The surface that the binder covers on this Burkholderiales UDP-N-acetylglucosamine 2-epimerase (non-hydrolyzing) consists of the edge of a β-sheet, a neighboring helix and the loops around them.

The target sequence, possibly a single domain of the enzyme: MTLMPVKILIVCGTTRPEIIKLAPVYHFLWTQTWCEVRWLHTGQHQEMVDQILSCFDIAPDIVLTRAGSSLSEFSIGCRQQLDVVMDQEKWGVVIAQGDTESTFLGGLSAFYQRIPIAYVEAG

The starting minibinder, of 63 residues: VRVEAEAFDADTGKSYTAVVESDDDSEETQYRLIAEALAKALRAAGYGARNLFIKITVRPSDQ

The binder's third strand pairs with target residues Ile117 to Glu121, while its first helix lies across the target's helix and sheet. All structures and changes in binding described here are a computational model's predictions, not observations. Each round alters the parent sequence, meaning the best design so far.

In round 1, valine in place of Ile34 and glutamate in place of Val58 leave computed binding about level. The smaller Val34 still meets target Val120 and adds Val25, while Glu58 gives up contact with target Ala122 and moves its backbone hydrogen bond from Glu121 to Gly123. Neither replacement is kept.

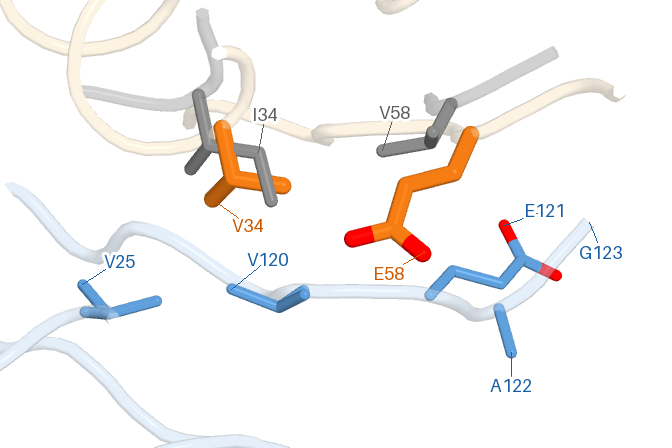
Valine in place of Ile34 and glutamate in place of Val58, with old side chains gray, new ones orange, and target Val25 and Val120 to Gly123 blue. Here and below, any dashes link polar atoms that lie close in one sampled model; the discussion ignores those that don't recur across predictions.

Round 2 puts glutamine in place of Ala39 and tyrosine in place of Ala49, and the modelled interface improves. Gln39 retains the contact with target Trp34. Where Ala49 only grazes target Pro116, Tyr49 lies against Lys90, Arg114 and Ile115, whose hydrocarbon portions suit an aromatic ring, and binder Arg50 gains a backbone hydrogen bond to target Arg114. Both replacements are carried forward, their separate shares unknown.

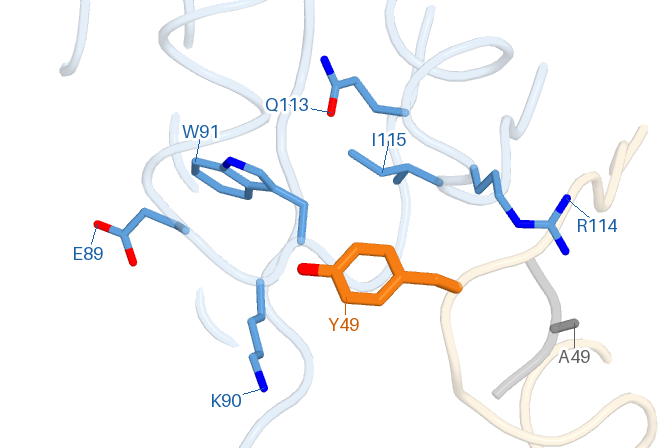
Tyrosine in place of Ala49 near target Lys90, Arg114 and Ile115, with the old binder overlaid on the new pose.

With phenylalanine in place of Ala35 and tyrosine in place of Leu52, the round 3 design is predicted to bind far worse. The original residues rest against target Phe28 and Pro116, respectively, but the variant cannot be placed reliably. Crowding by either ring is plausible, though no contacts are available to show it.

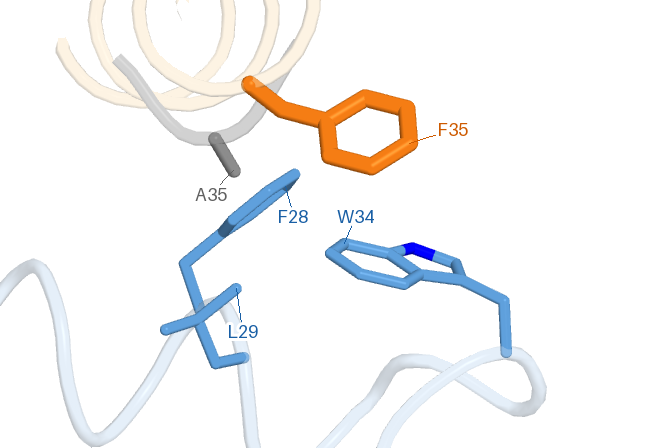
Phenylalanine in place of Ala35, beside target Phe28, Leu29 and Trp34.

Lysine in place of Arg32, in round 4, is computed to be neutral and is not retained. Both long, positive side chains lean on target Phe28.

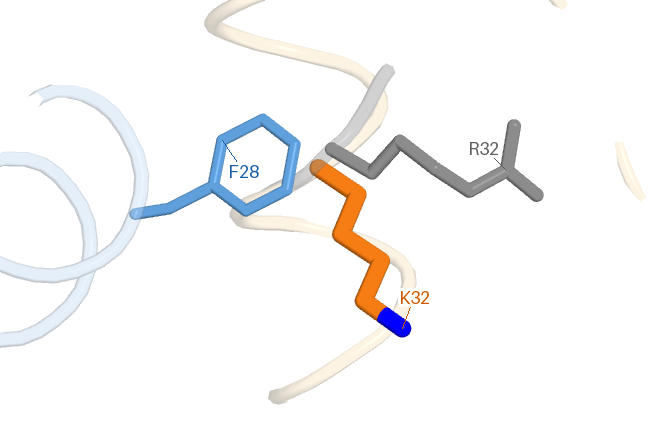
Lysine in place of Arg32, beside target Phe28.

In round 5, with threonine in place of Leu42, computed binding goes down. Leucine reaches Val93 on the target's sheet, whereas the shorter, more polar threonine finds no lasting partner, probably leaving a hydrophobic spot uncovered.

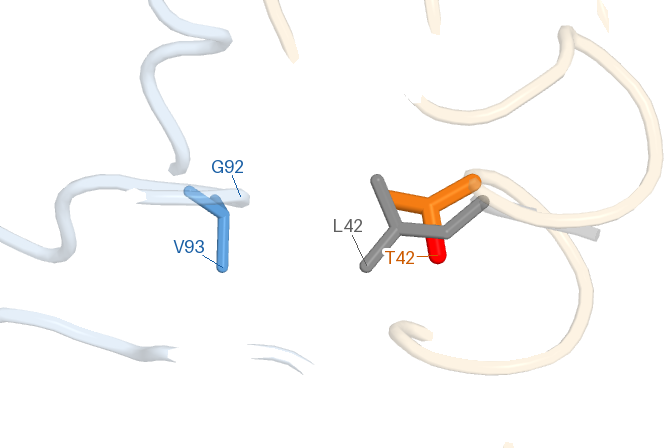
Threonine in place of Leu42, near target Gly92 and Val93.

Lysine in place of Arg50 is computed to be favorable in round 6 and joins the parent sequence. Either residue makes the same backbone hydrogen bond to target Arg114, so the contacts do not explain the gain.

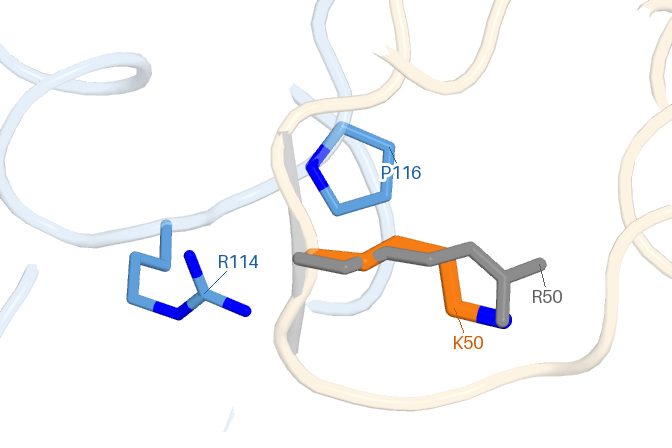
Lysine in place of Arg50, near target Arg114 and Pro116.

Round 7 puts glycine in place of Gln39, and the modelled interface deteriorates sharply. Glutamine lies against target Trp34, which glycine scarcely reaches. Lost cover for the indole ring is a likely cause, perhaps compounded by glycine's tendency to loosen a helix.

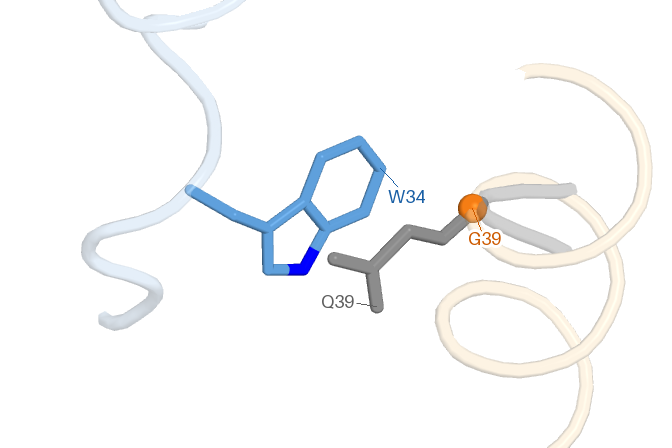
Glycine in place of Gln39, beside target Trp34.

Phenylalanine in place of Arg32 and aspartate in place of Tyr49 are together computed to be unfavorable in round 8. Phe32 keeps the contact with target Phe28. Asp49 forms a salt bridge to target Lys90 but abandons Arg114 and Ile115. An exposed ion pair may be poor compensation for a broad ring, although neither replacement is tested alone.

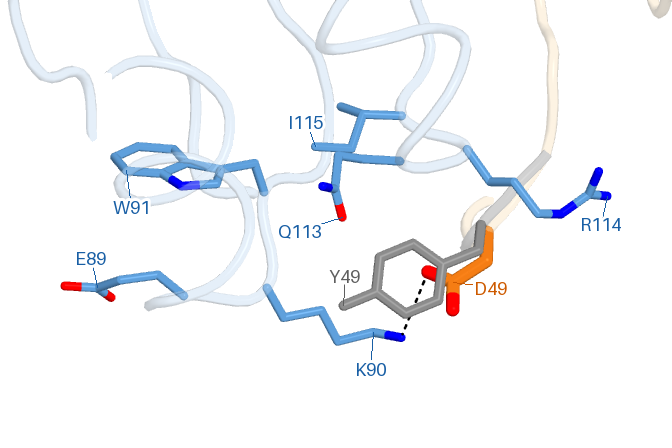
Aspartate in place of Tyr49, near target Lys90, Arg114 and Ile115.

In round 9, glutamate in place of Asp11 and glutamine in place of Ile54 send computed binding steeply down. In the parent sequence, Asp11 pairs with target Arg114, while Ile54 touches target Ala118 and makes backbone hydrogen bonds to Ile117 and Tyr119. The variant has no dependable modelled position. Burying a polar amide at the strand junction could be costly, but this round cannot separate the two changes.

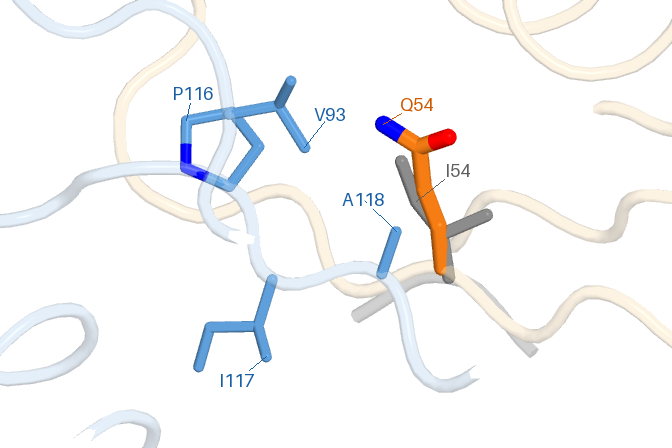
Glutamine in place of Ile54, near target Val93 and Pro116 to Ala118.

With glycine in place of Tyr31, the round 10 design is predicted to bind better and becomes the parent sequence. Tyrosine rests on target Pro24, whereas glycine only brushes Pro24 and Val25. Binder Asn51 loses its contact with target Phe111, but binder Glu27 gains a salt bridge and Gln30 a hydrogen bond, both to target Lys21. Removing the ring may let this end of the helix settle closer.

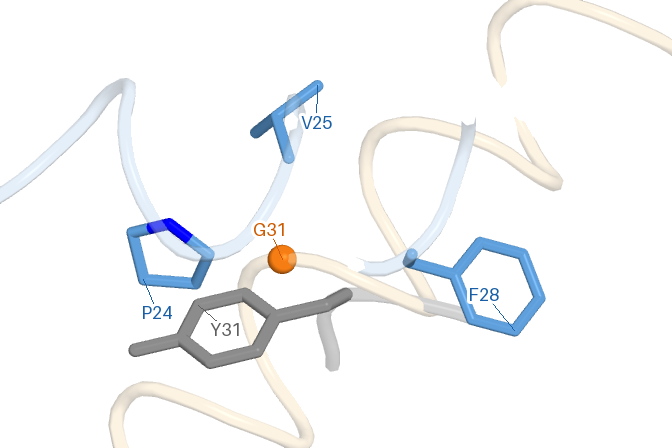
Glycine in place of Tyr31, facing target Pro24, Val25 and Phe28.

Tryptophan in place of Ile54, in round 11, is computed to be highly unfavorable. Its backbone hydrogen bonds survive, and the indole touches target Ile117 as well as Ala118. Although contacts also appear elsewhere, binder Tyr49 loses target Arg114 and Ile115, and binder Lys50 loses its backbone bond. The bulky ring seems to be accommodated at the expense of the neighboring loop.

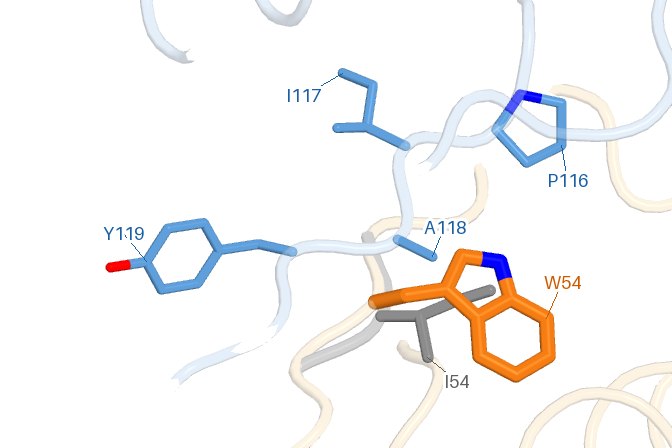
Tryptophan in place of Ile54, along target Pro116 to Tyr119.

Round 12 repeats glycine in place of Gln39 on the newer parent sequence, and computed binding goes down. Contact with target Trp34 again nearly vanishes, and a new one between binder Glu36 and target Phe28 apparently does not make up for it.

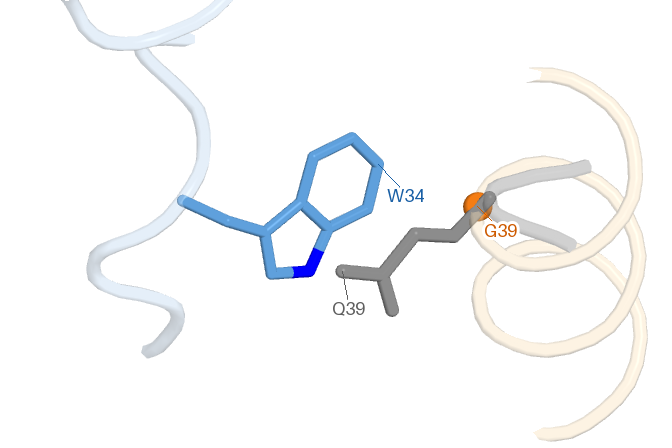
Glycine in place of Gln39, next to target Trp34.

Methionine in place of Phe53 makes little predicted difference in round 13 and is not kept. The flexible, nonpolar chain holds target Ile117 but lets go of Phe111, suggesting that the latter contact is dispensable.

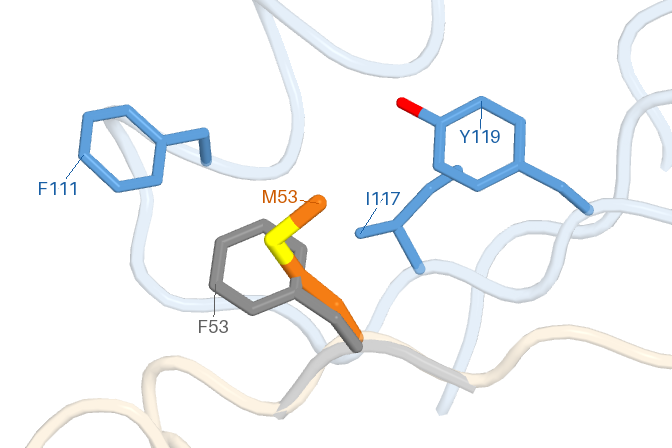
Methionine in place of Phe53, among target Phe111, Ile117 and Tyr119.

In round 14, with methionine in place of Ala35 and leucine in place of Phe53, the modelled interface deteriorates greatly. Met35 adds target Val25 and Ile95 to alanine's partners, Phe28 and Leu29, while Leu53 keeps target Phe111 and loses Ile117. Binder Glu27 parts from target Lys21, and binder Tyr49 from target Ile115. Methionine may wedge the helix out of position, though leucine could share the blame.

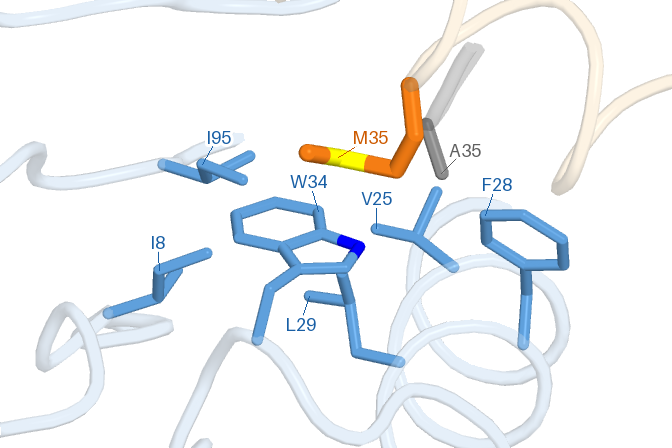
Methionine in place of Ala35, among target Val25, Phe28, Leu29 and Ile95.

Round 15 tests glutamate in place of Asp11 alone, and computed binding holds steady, so aspartate stays. The salt bridge to target Arg114 persists, and added contacts from binder Tyr49 and Asn51 bring no evident benefit. Although the parent sequence has since changed, this points to Gln54 as the likely problem in round 9.

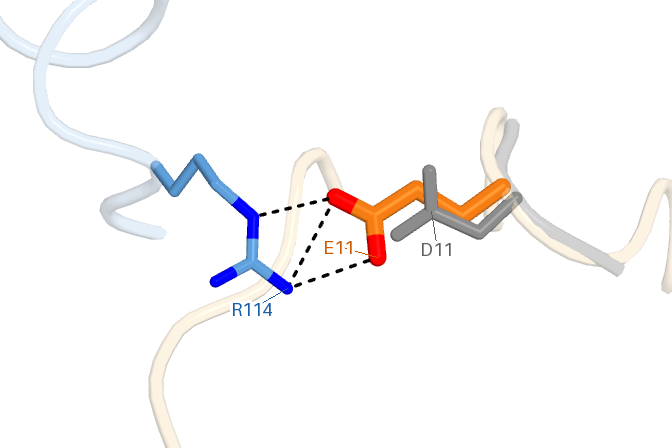
Glutamate in place of Asp11, beside target Arg114.

Combining glutamate in place of Asp11 with isoleucine in place of Ala35, the round 16 design is predicted to bind worse. Glu11 keeps its salt bridge and Ile35 adds target Val25 and Trp34, but binder Glu27 again separates from target Lys21. Since Glu11 alone is neutral, isoleucine is the probable cause: a larger side chain can touch more residues while holding its helix away.

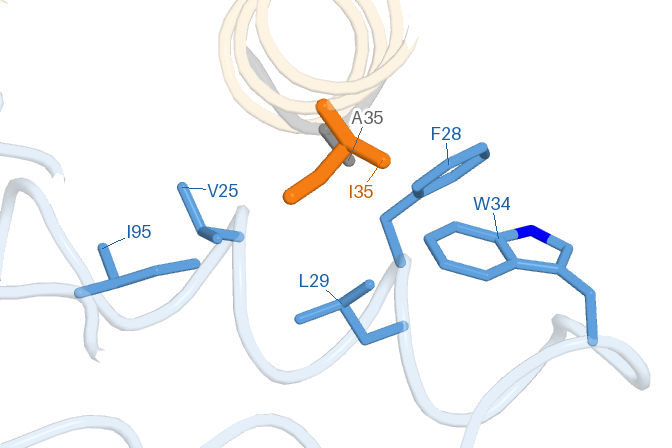
Isoleucine in place of Ala35, among target Val25, Phe28, Leu29 and Trp34.

Arginine in place of Lys55 leaves predicted binding much the same in round 17 and is set aside. It stays against target Glu121 and adds a salt bridge there, perhaps worth little because water competes for both charges.

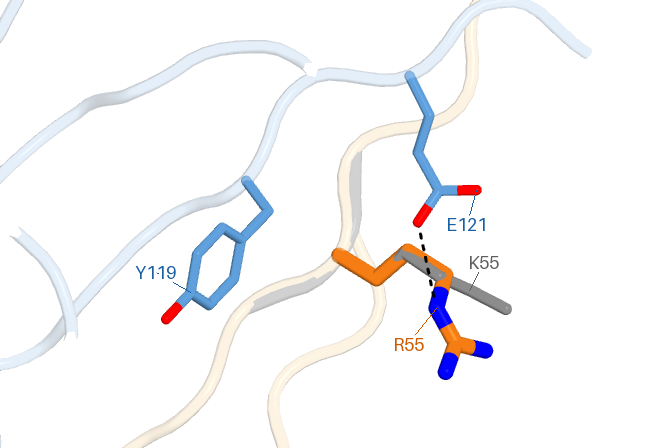
Arginine in place of Lys55, near target Tyr119 and Glu121.

In round 18, arginine in place of Glu27 is computed to be neutral and is not adopted. Arg27 lies against target Ile20, and both polar links to target Lys21 disappear, while binder Lys55 gains a salt bridge to target Glu121. The Lys21 links thus seem replaceable, and may not by themselves explain the earlier outcomes.

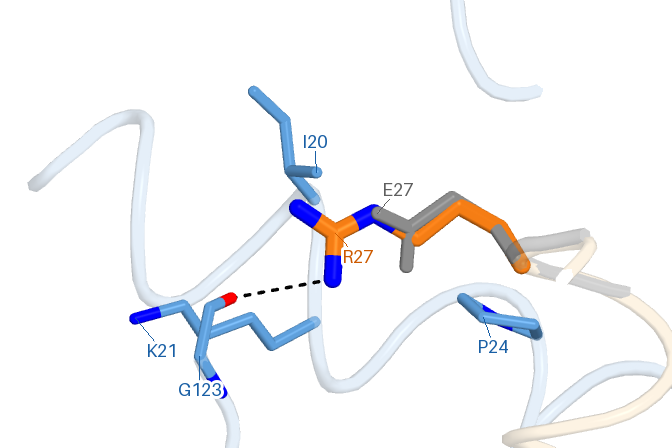
Arginine in place of Glu27, near target Ile20, Lys21 and Pro24.

With tyrosine in place of Lys55, in round 19, computed binding hardly moves, and lysine stays. The ring touches target Tyr119 as well as Glu121, to no apparent advantage.

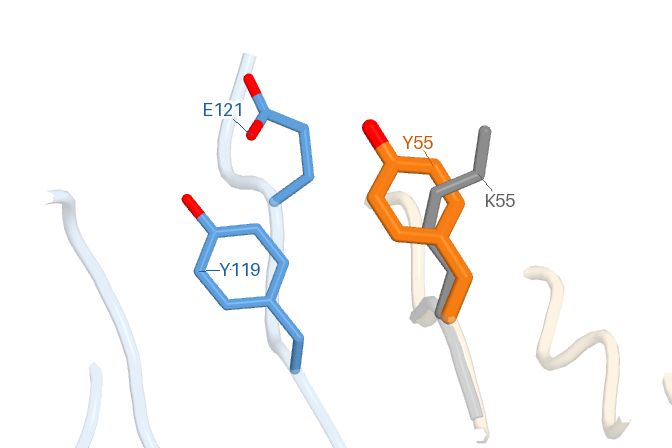
Tyrosine in place of Lys55, near target Tyr119 and Glu121.

The best design overall is that of round 10, which carries Gly31, Gln39, Tyr49 and Lys50. Its interface is modelled with confidence, and it is predicted to bind far better than the starting minibinder.

Its sequence: VRVEAEAFDADTGKSYTAVVESDDDSEETQGRLIAEALQKALRAAGYGYKNLFIKITVRPSDQ

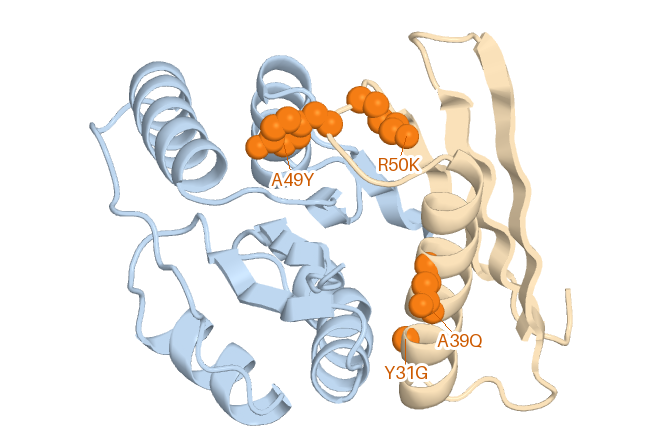
The whole final complex, with the target pale blue, the binder pale orange and side chains that differ from the start as orange spheres.

Against this target, the predictions favor a binder whose strand, from Leu52 to Val58, pairs with the edge of the sheet, and whose helix covers the adjacent hydrophobic surface with side chains of fitting size. On the binder, that means a moderate aliphatic residue such as isoleucine at 54, alanine at 35, glycine over tyrosine at 31, the nonpolar reach of leucine at 42, and enough side chain at 39 to meet target Trp34. In the binder's loop, they favor lysine at 50 and, on the evidence of paired replacements, tyrosine at 49.

Binder positions 11, 27, 32, 53 and 55 tolerate the single replacements tried, without predicted gain. The modelling argues against bulk at 35, a polar or oversized residue at 54, a short polar one at 42 and glycine at 39.